The target is a bacterial FeoA-like domain protein, from a family associated with ferrous iron transport. Its binding site combines a helical stretch with a beta strand and nearby loops.

Target sequence: MLNIKNGEMNKAYKIKRMDIANENMLYRLSAFGLTDDAIITIKQKCLFKGPCIIEVNGQQLSIRHCDACSIALEE

The binder is a nanobody of 120 residues, starting from this sequence: DVQLVESGGGLVQAGGSLRLSCAASGFTFSNYAMYWGRQAPGKGREWVSGITGNGNTPAYASSVKGRFTISRDNAKNTLYLQMNNLKPEDTALYYCARLDPRDVYGSDYWGQGTQVTVSS

All structures and effects on binding described here come from computational prediction, not from laboratory measurement. Residues are numbered sequentially along each chain, without an antibody numbering scheme.

On the target, the helical part of the site includes M25, Y27, R28, A31 and F32, and the strand includes Q59 to I63. The starting binder meets the helix with A33 in CDR1, W47 in the framework and T52 in CDR2. Its CDR3 loop supplies the rest of the interface through L99, P101, V104, Y105, G106 and D108. Each round edits the current lead, the best design so far, and is judged against it.

Round 1 combines A33P and P101F, and predicted binding is stronger. Binder P33 keeps alanine's contact with target A31 and also reaches F32, while binder F101 lies against target F32 and Q59, as proline does. Both edits may bury more nonpolar surface, but their shares cannot be separated. The pair is carried forward.

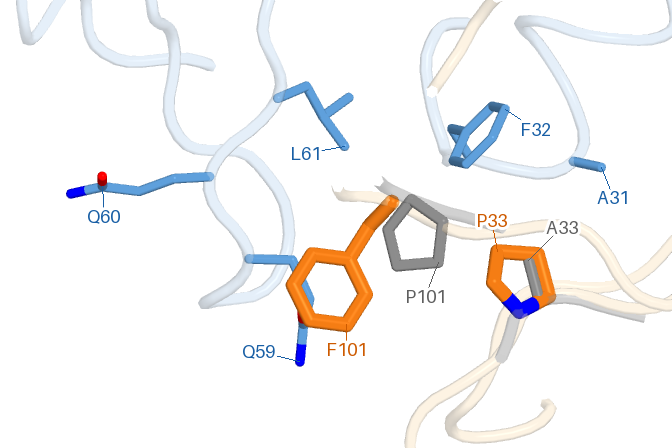
A33P and P101F near target A31, F32 and Q59, with old side chains in gray, new ones in orange and target residues in blue. Each close-up shows one of several predicted models, with close polar atoms joined by dashes; the text goes by what most predictions agree on, which may be fewer bonds.

In round 2, the V104L variant is predicted to hold the target far more weakly than the current lead. Binder V104 rests on target F32 and L61, and its backbone hydrogen-bonds to target R28. With leucine, no reliable pose emerges. Being hydrophobic is apparently not enough, perhaps because leucine branches farther from the backbone.

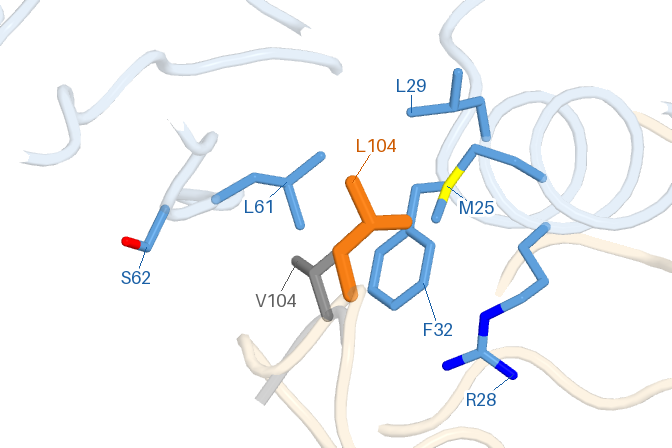
V104L with target R28, L29, F32 and L61.

Round 3 makes L99T, which behaves in the model as a severely compromised binder. Binder L99 lies against target R28 and F32, whereas the threonine variant cannot be placed with confidence. A shorter, more polar side chain probably covers the aromatic ring and the arginine's aliphatic stem poorly.

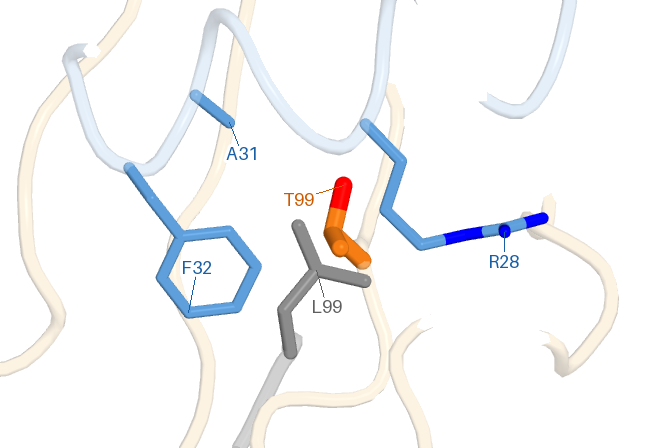
L99T with target R28, A31 and F32.

Given D108E in round 4, predicted binding drops. Both aspartate and glutamate form a salt bridge with target R28, so the contacts alone do not explain the loss. The extra methylene may make the geometry of that pairing less favorable.

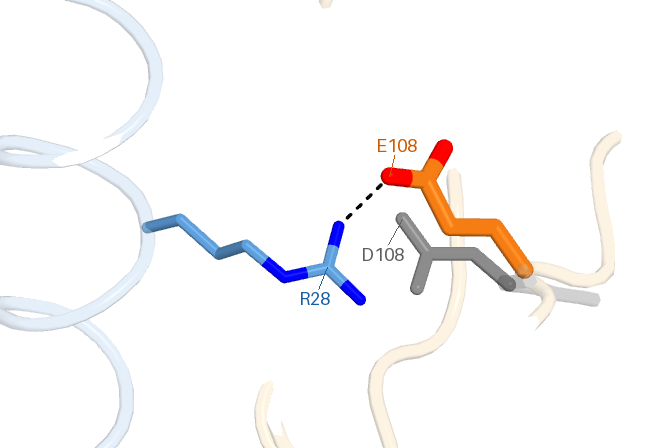
D108E beside target R28.

Round 5 compares G106F with the current lead, and the computed outcome is negative for binding. The backbone of binder G106 hydrogen-bonds to target R28, but phenylalanine only grazes that residue. Glycine's conformational freedom may be what lets the loop offer this bond.

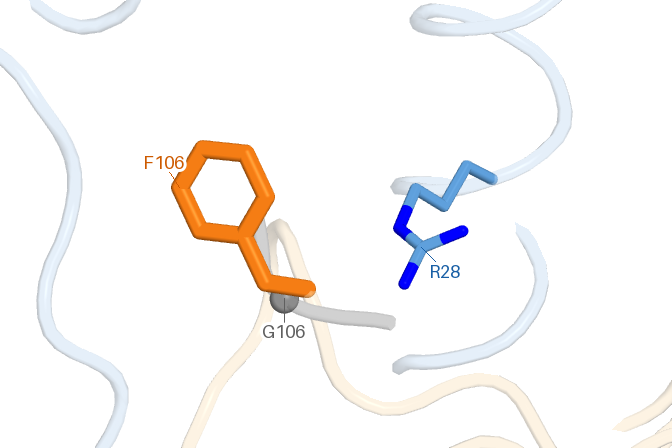
G106F beside target R28.

Predicted binding after V104I, in round 6, is about the same. Isoleucine keeps the backbone bond to target R28 and the contact with F32. It loses target L61, and binder Y105 loses a contact it has with target I63 in the current lead. Isoleucine, like valine, branches at the beta carbon, which may explain why it fares better than leucine. The current lead keeps valine.

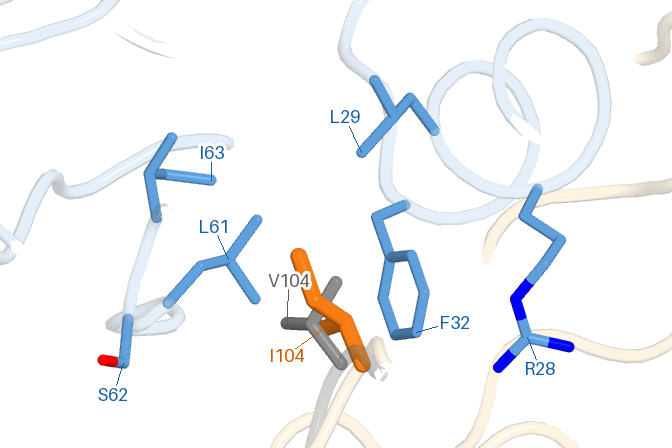
V104I with target R28, F32, L61 and I63.

In the P33W variant of round 7, the modelled association is far weaker. Binder P33 sits against target A31 and F32, and tryptophan leaves the complex without a dependable pose. The likely difficulty is fitting a bulky indole so close to the helix.

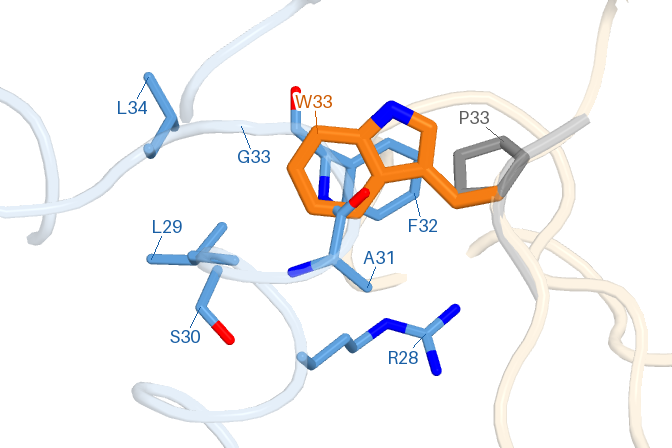
P33W laid onto the earlier design's pose, with target S30, A31, F32 and G33.

Round 8 tests T52S, predicted to be a much poorer binder. In the current lead, binder T52 touches target A31; with serine, the binder's placement becomes uncertain. Serine keeps the hydroxyl but lacks the methyl group, suggesting that this small piece of nonpolar surface matters.

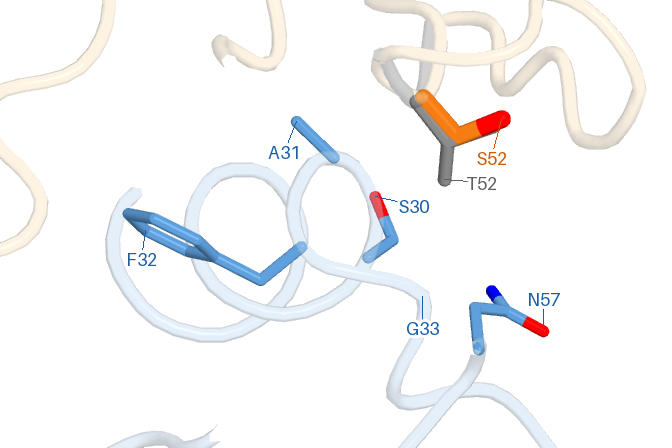
T52S laid onto the earlier design's pose, with target A31, F32 and N57.

With D103E in round 9, expected binding falls. Binder D103 only brushes target R28, and glutamate brushes both R28 and F32. The charge is unchanged, and such marginal contacts offer no clear reason for the decline.

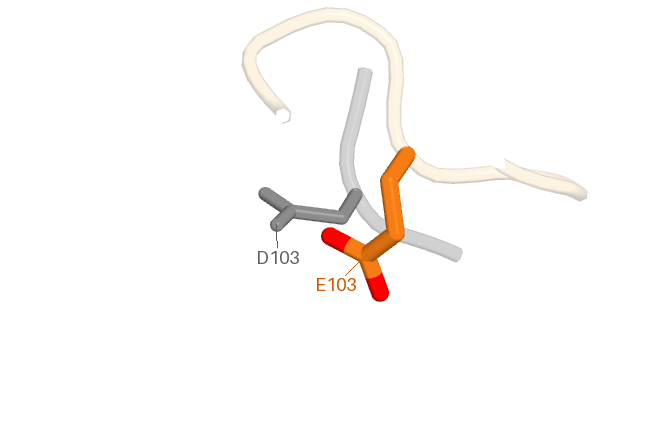
D103E, with no target residue close enough to be drawn.

Round 10 pairs Y105V with D108Y, and the computed result is unfavorable for binding. Binder Y105 lies against target M25, I63, R64 and D67, hydrogen-bonding to D67 and the R64 backbone. Valine has no stable contact with the target. Binder Y108 trades the salt bridge with target R28 for glancing contact with E23 and Y27, and the binder adopts a different pose. Either edit, or both, could be responsible.

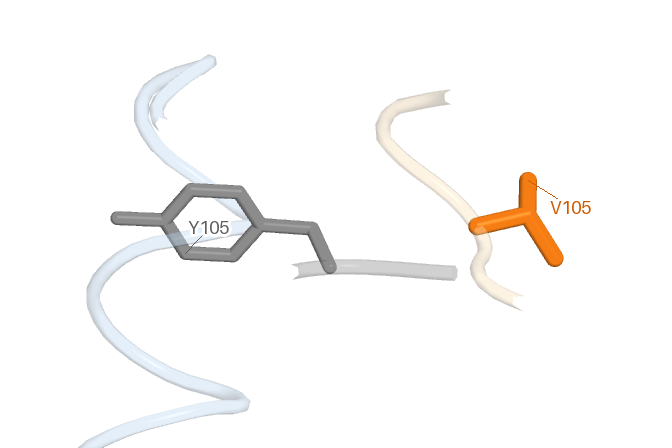
Y105V, with the old binder laid onto the new pose and no target residue close enough to be drawn.

Binding after Y105S, in round 11, is predicted to be far weaker. No trustworthy pose remains. Serine has a hydroxyl, as tyrosine does, but is probably too short to cover target M25 and R64.

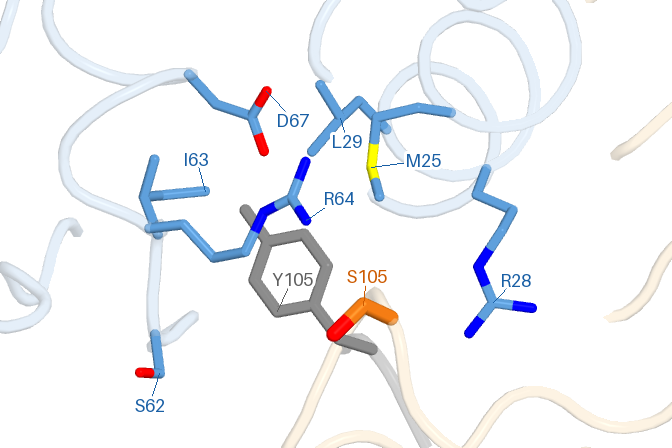
Y105S with target M25, I63, R64 and D67.

In round 12, the D100E variant has a far weaker computed hold on the target. Binder D100 scarcely meets target F32, yet glutamate leaves the pose unresolved. Direct contacts do not account for this, though aspartate might help shape CDR3.

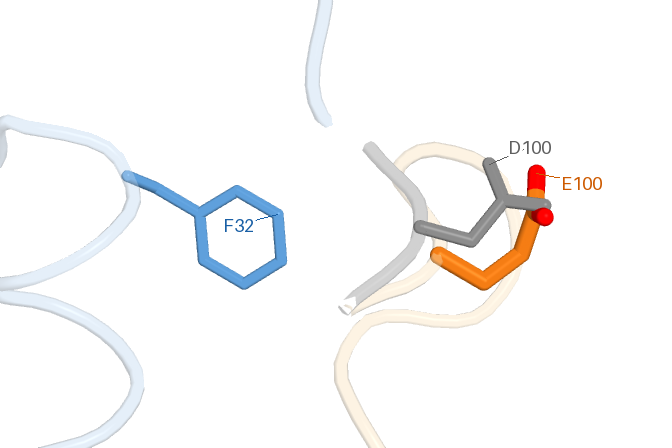
D100E beside target F32.

Round 13 makes T52N, which is modelled as a greatly impaired binder. Where threonine rests on target A31, asparagine yields no convincing arrangement. Like serine, it lacks threonine's methyl group and beta branch, so both results point to a need for that compact shape.

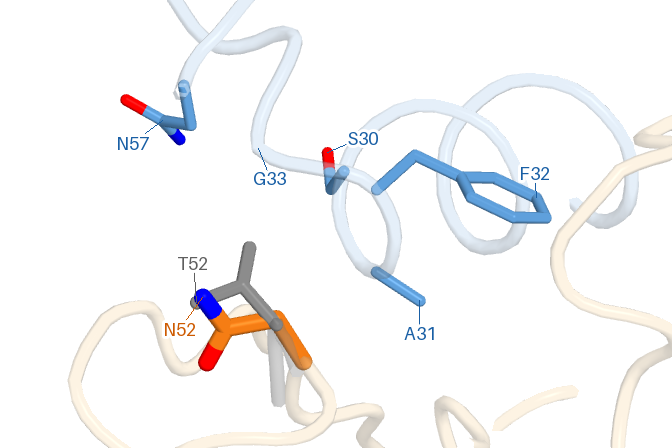
T52N with target A31, F32 and N57.

Given V104Y in round 14, predicted binding drops steeply. Valine fits against target F32 and L61, but the tyrosine variant settles into no credible pose. A large ring with a polar tip probably cannot occupy the same space. Together with the leucine and isoleucine results, this suggests a preference for a compact, beta-branched side chain.

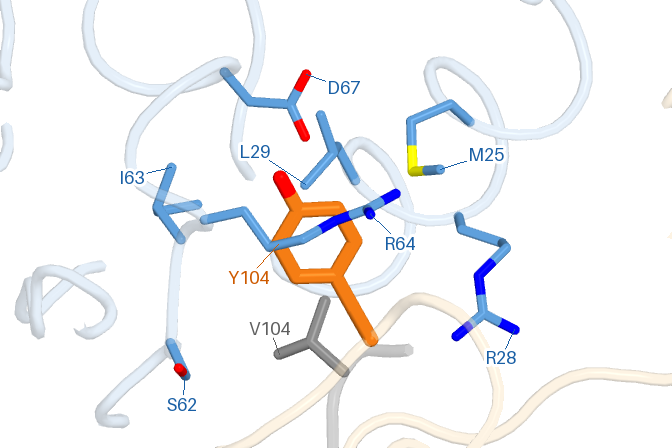
V104Y with target M25, R28, L29 and S62.

Round 15 sets G53F against the current lead, and the computed outcome is positive for binding. Binder G53, in CDR2, has no persistent target contact, whereas phenylalanine lies against target N57 and Q59. The backbone of binder N31 also gains a hydrogen bond to target Q59. The ring plausibly widens the interface, since even polar amide side chains offer surfaces to rest on. F53 joins the current lead.

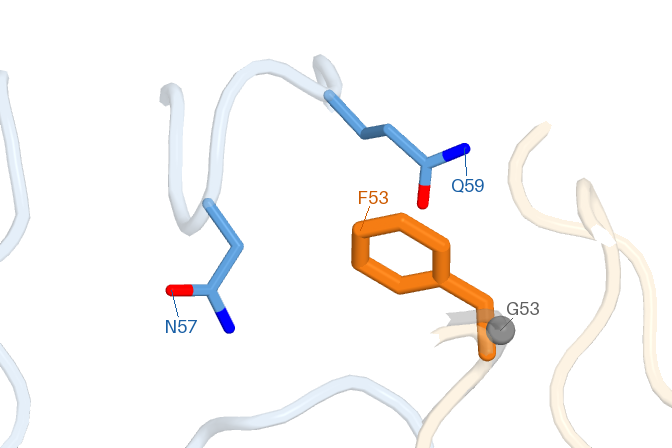
G53F with target N57 and Q59.

Predicted binding after Y105M, in round 16, is stronger. Methionine stays against target M25 and R64 but gives up tyrosine's hydrogen bonds and its contacts with I63 and D67. Elsewhere in CDR3, binder R102 gains a backbone-to-backbone hydrogen bond with target S62, binder D103 comes to rest on that serine, and binder V104 reaches target L29. Binder F101, meanwhile, loses target F32 and Q59. Methionine may be long enough to cover the patch, unlike serine or valine, yet flexible enough to let the loop settle along the strand. The edit is carried forward.

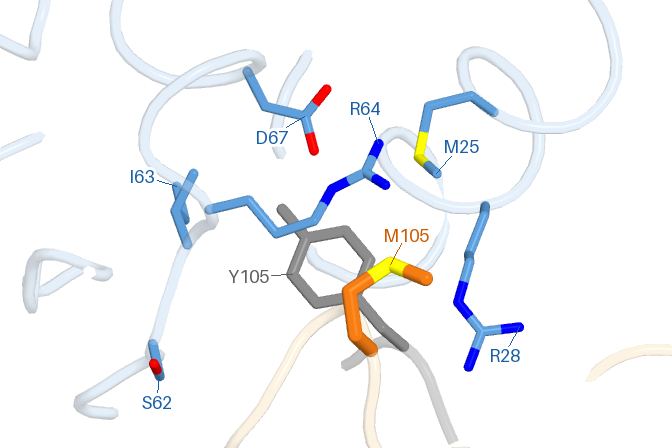
Y105M with target M25, S62, R64 and D67.

Round 17 combines V104R with M105Y, and the modelled hold on the target is far weaker than in the current lead. There, binder V104 nestles among target L29, F32, L61 and I63, while its backbone hydrogen-bonds to R28 and S62. Binder M105 covers target M25 and R64. The variant has no reliable pose. A long, charged arginine probably suits valine's hydrophobic surroundings badly, but the return to tyrosine also undoes a favorable edit, so the loss cannot be assigned to either alone.

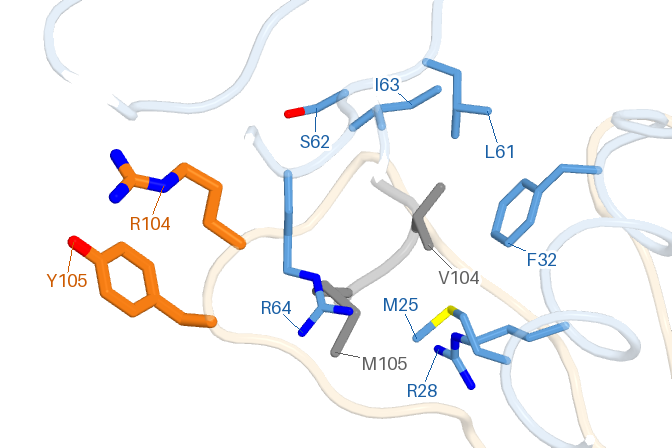
V104R and M105Y laid onto the earlier design's pose, with target M25, F32, L61 and R64.

Round 18 makes F53N, predicted to behave as a much weakened binder. The ring of binder F53 lies on target N57 and Q59, and with asparagine the model cannot place the binder confidently. An amide might seem a natural partner for those residues, but the broad face of phenylalanine, which glycine also lacks, appears to matter more than matching polarity.

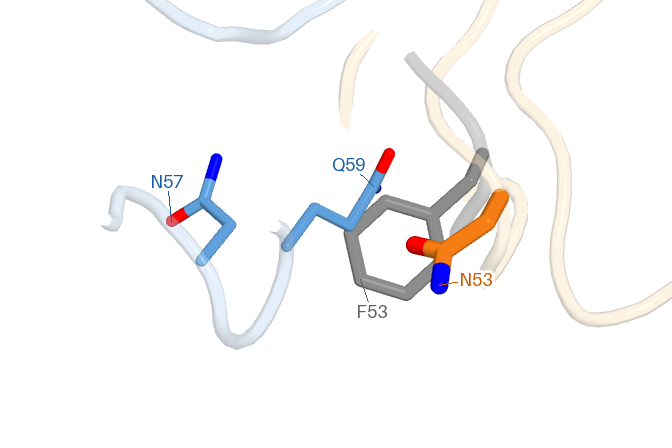
F53N with target N57 and Q59.

The best design overall is that of round 16, carrying A33P, G53F, P101F and Y105M. Its predicted binding is far stronger than that of the starting design, and its interface is modelled with confidence.

Final sequence: DVQLVESGGGLVQAGGSLRLSCAASGFTFSNYPMYWGRQAPGKGREWVSGITFNGNTPAYASSVKGRFTISRDNAKNTLYLQMNNLKPEDTALYYCARLDFRDVMGSDYWGQGTQVTVSS

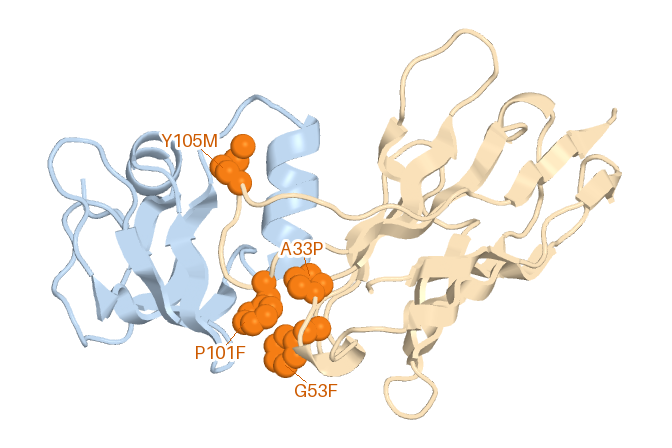
The whole final complex, with the target in pale blue, the binder in pale orange and the side chains that differ from the start as orange spheres.

The predictions favor a binder that covers the target helix with closely fitted side chains and runs its CDR3 backbone along the strand at target S62. Around target A31 and F32, they favor leucine at binder position 99, threonine at 52 and a small residue such as proline at 33. Position 104 calls for a beta-branched hydrophobic residue, valine or about equally isoleucine. Target R28 is best met by aspartate at 108 and by the backbones of binder V104 and G106, while framework W47 and A61 rest on target Y27. Toward the edges, the preference is for an aromatic ring at 53 and a long, flexible nonpolar side chain at 105.

The same predictions argue against bulky rings at binder positions 33, 104 and 106, leucine or probably a charge at 104, and small polar residues at 53, 99 and 105. Even conservative edits deserve caution: replacing binder T52 with serine, or lengthening D100, D103 or D108 to glutamate, weakens computed binding.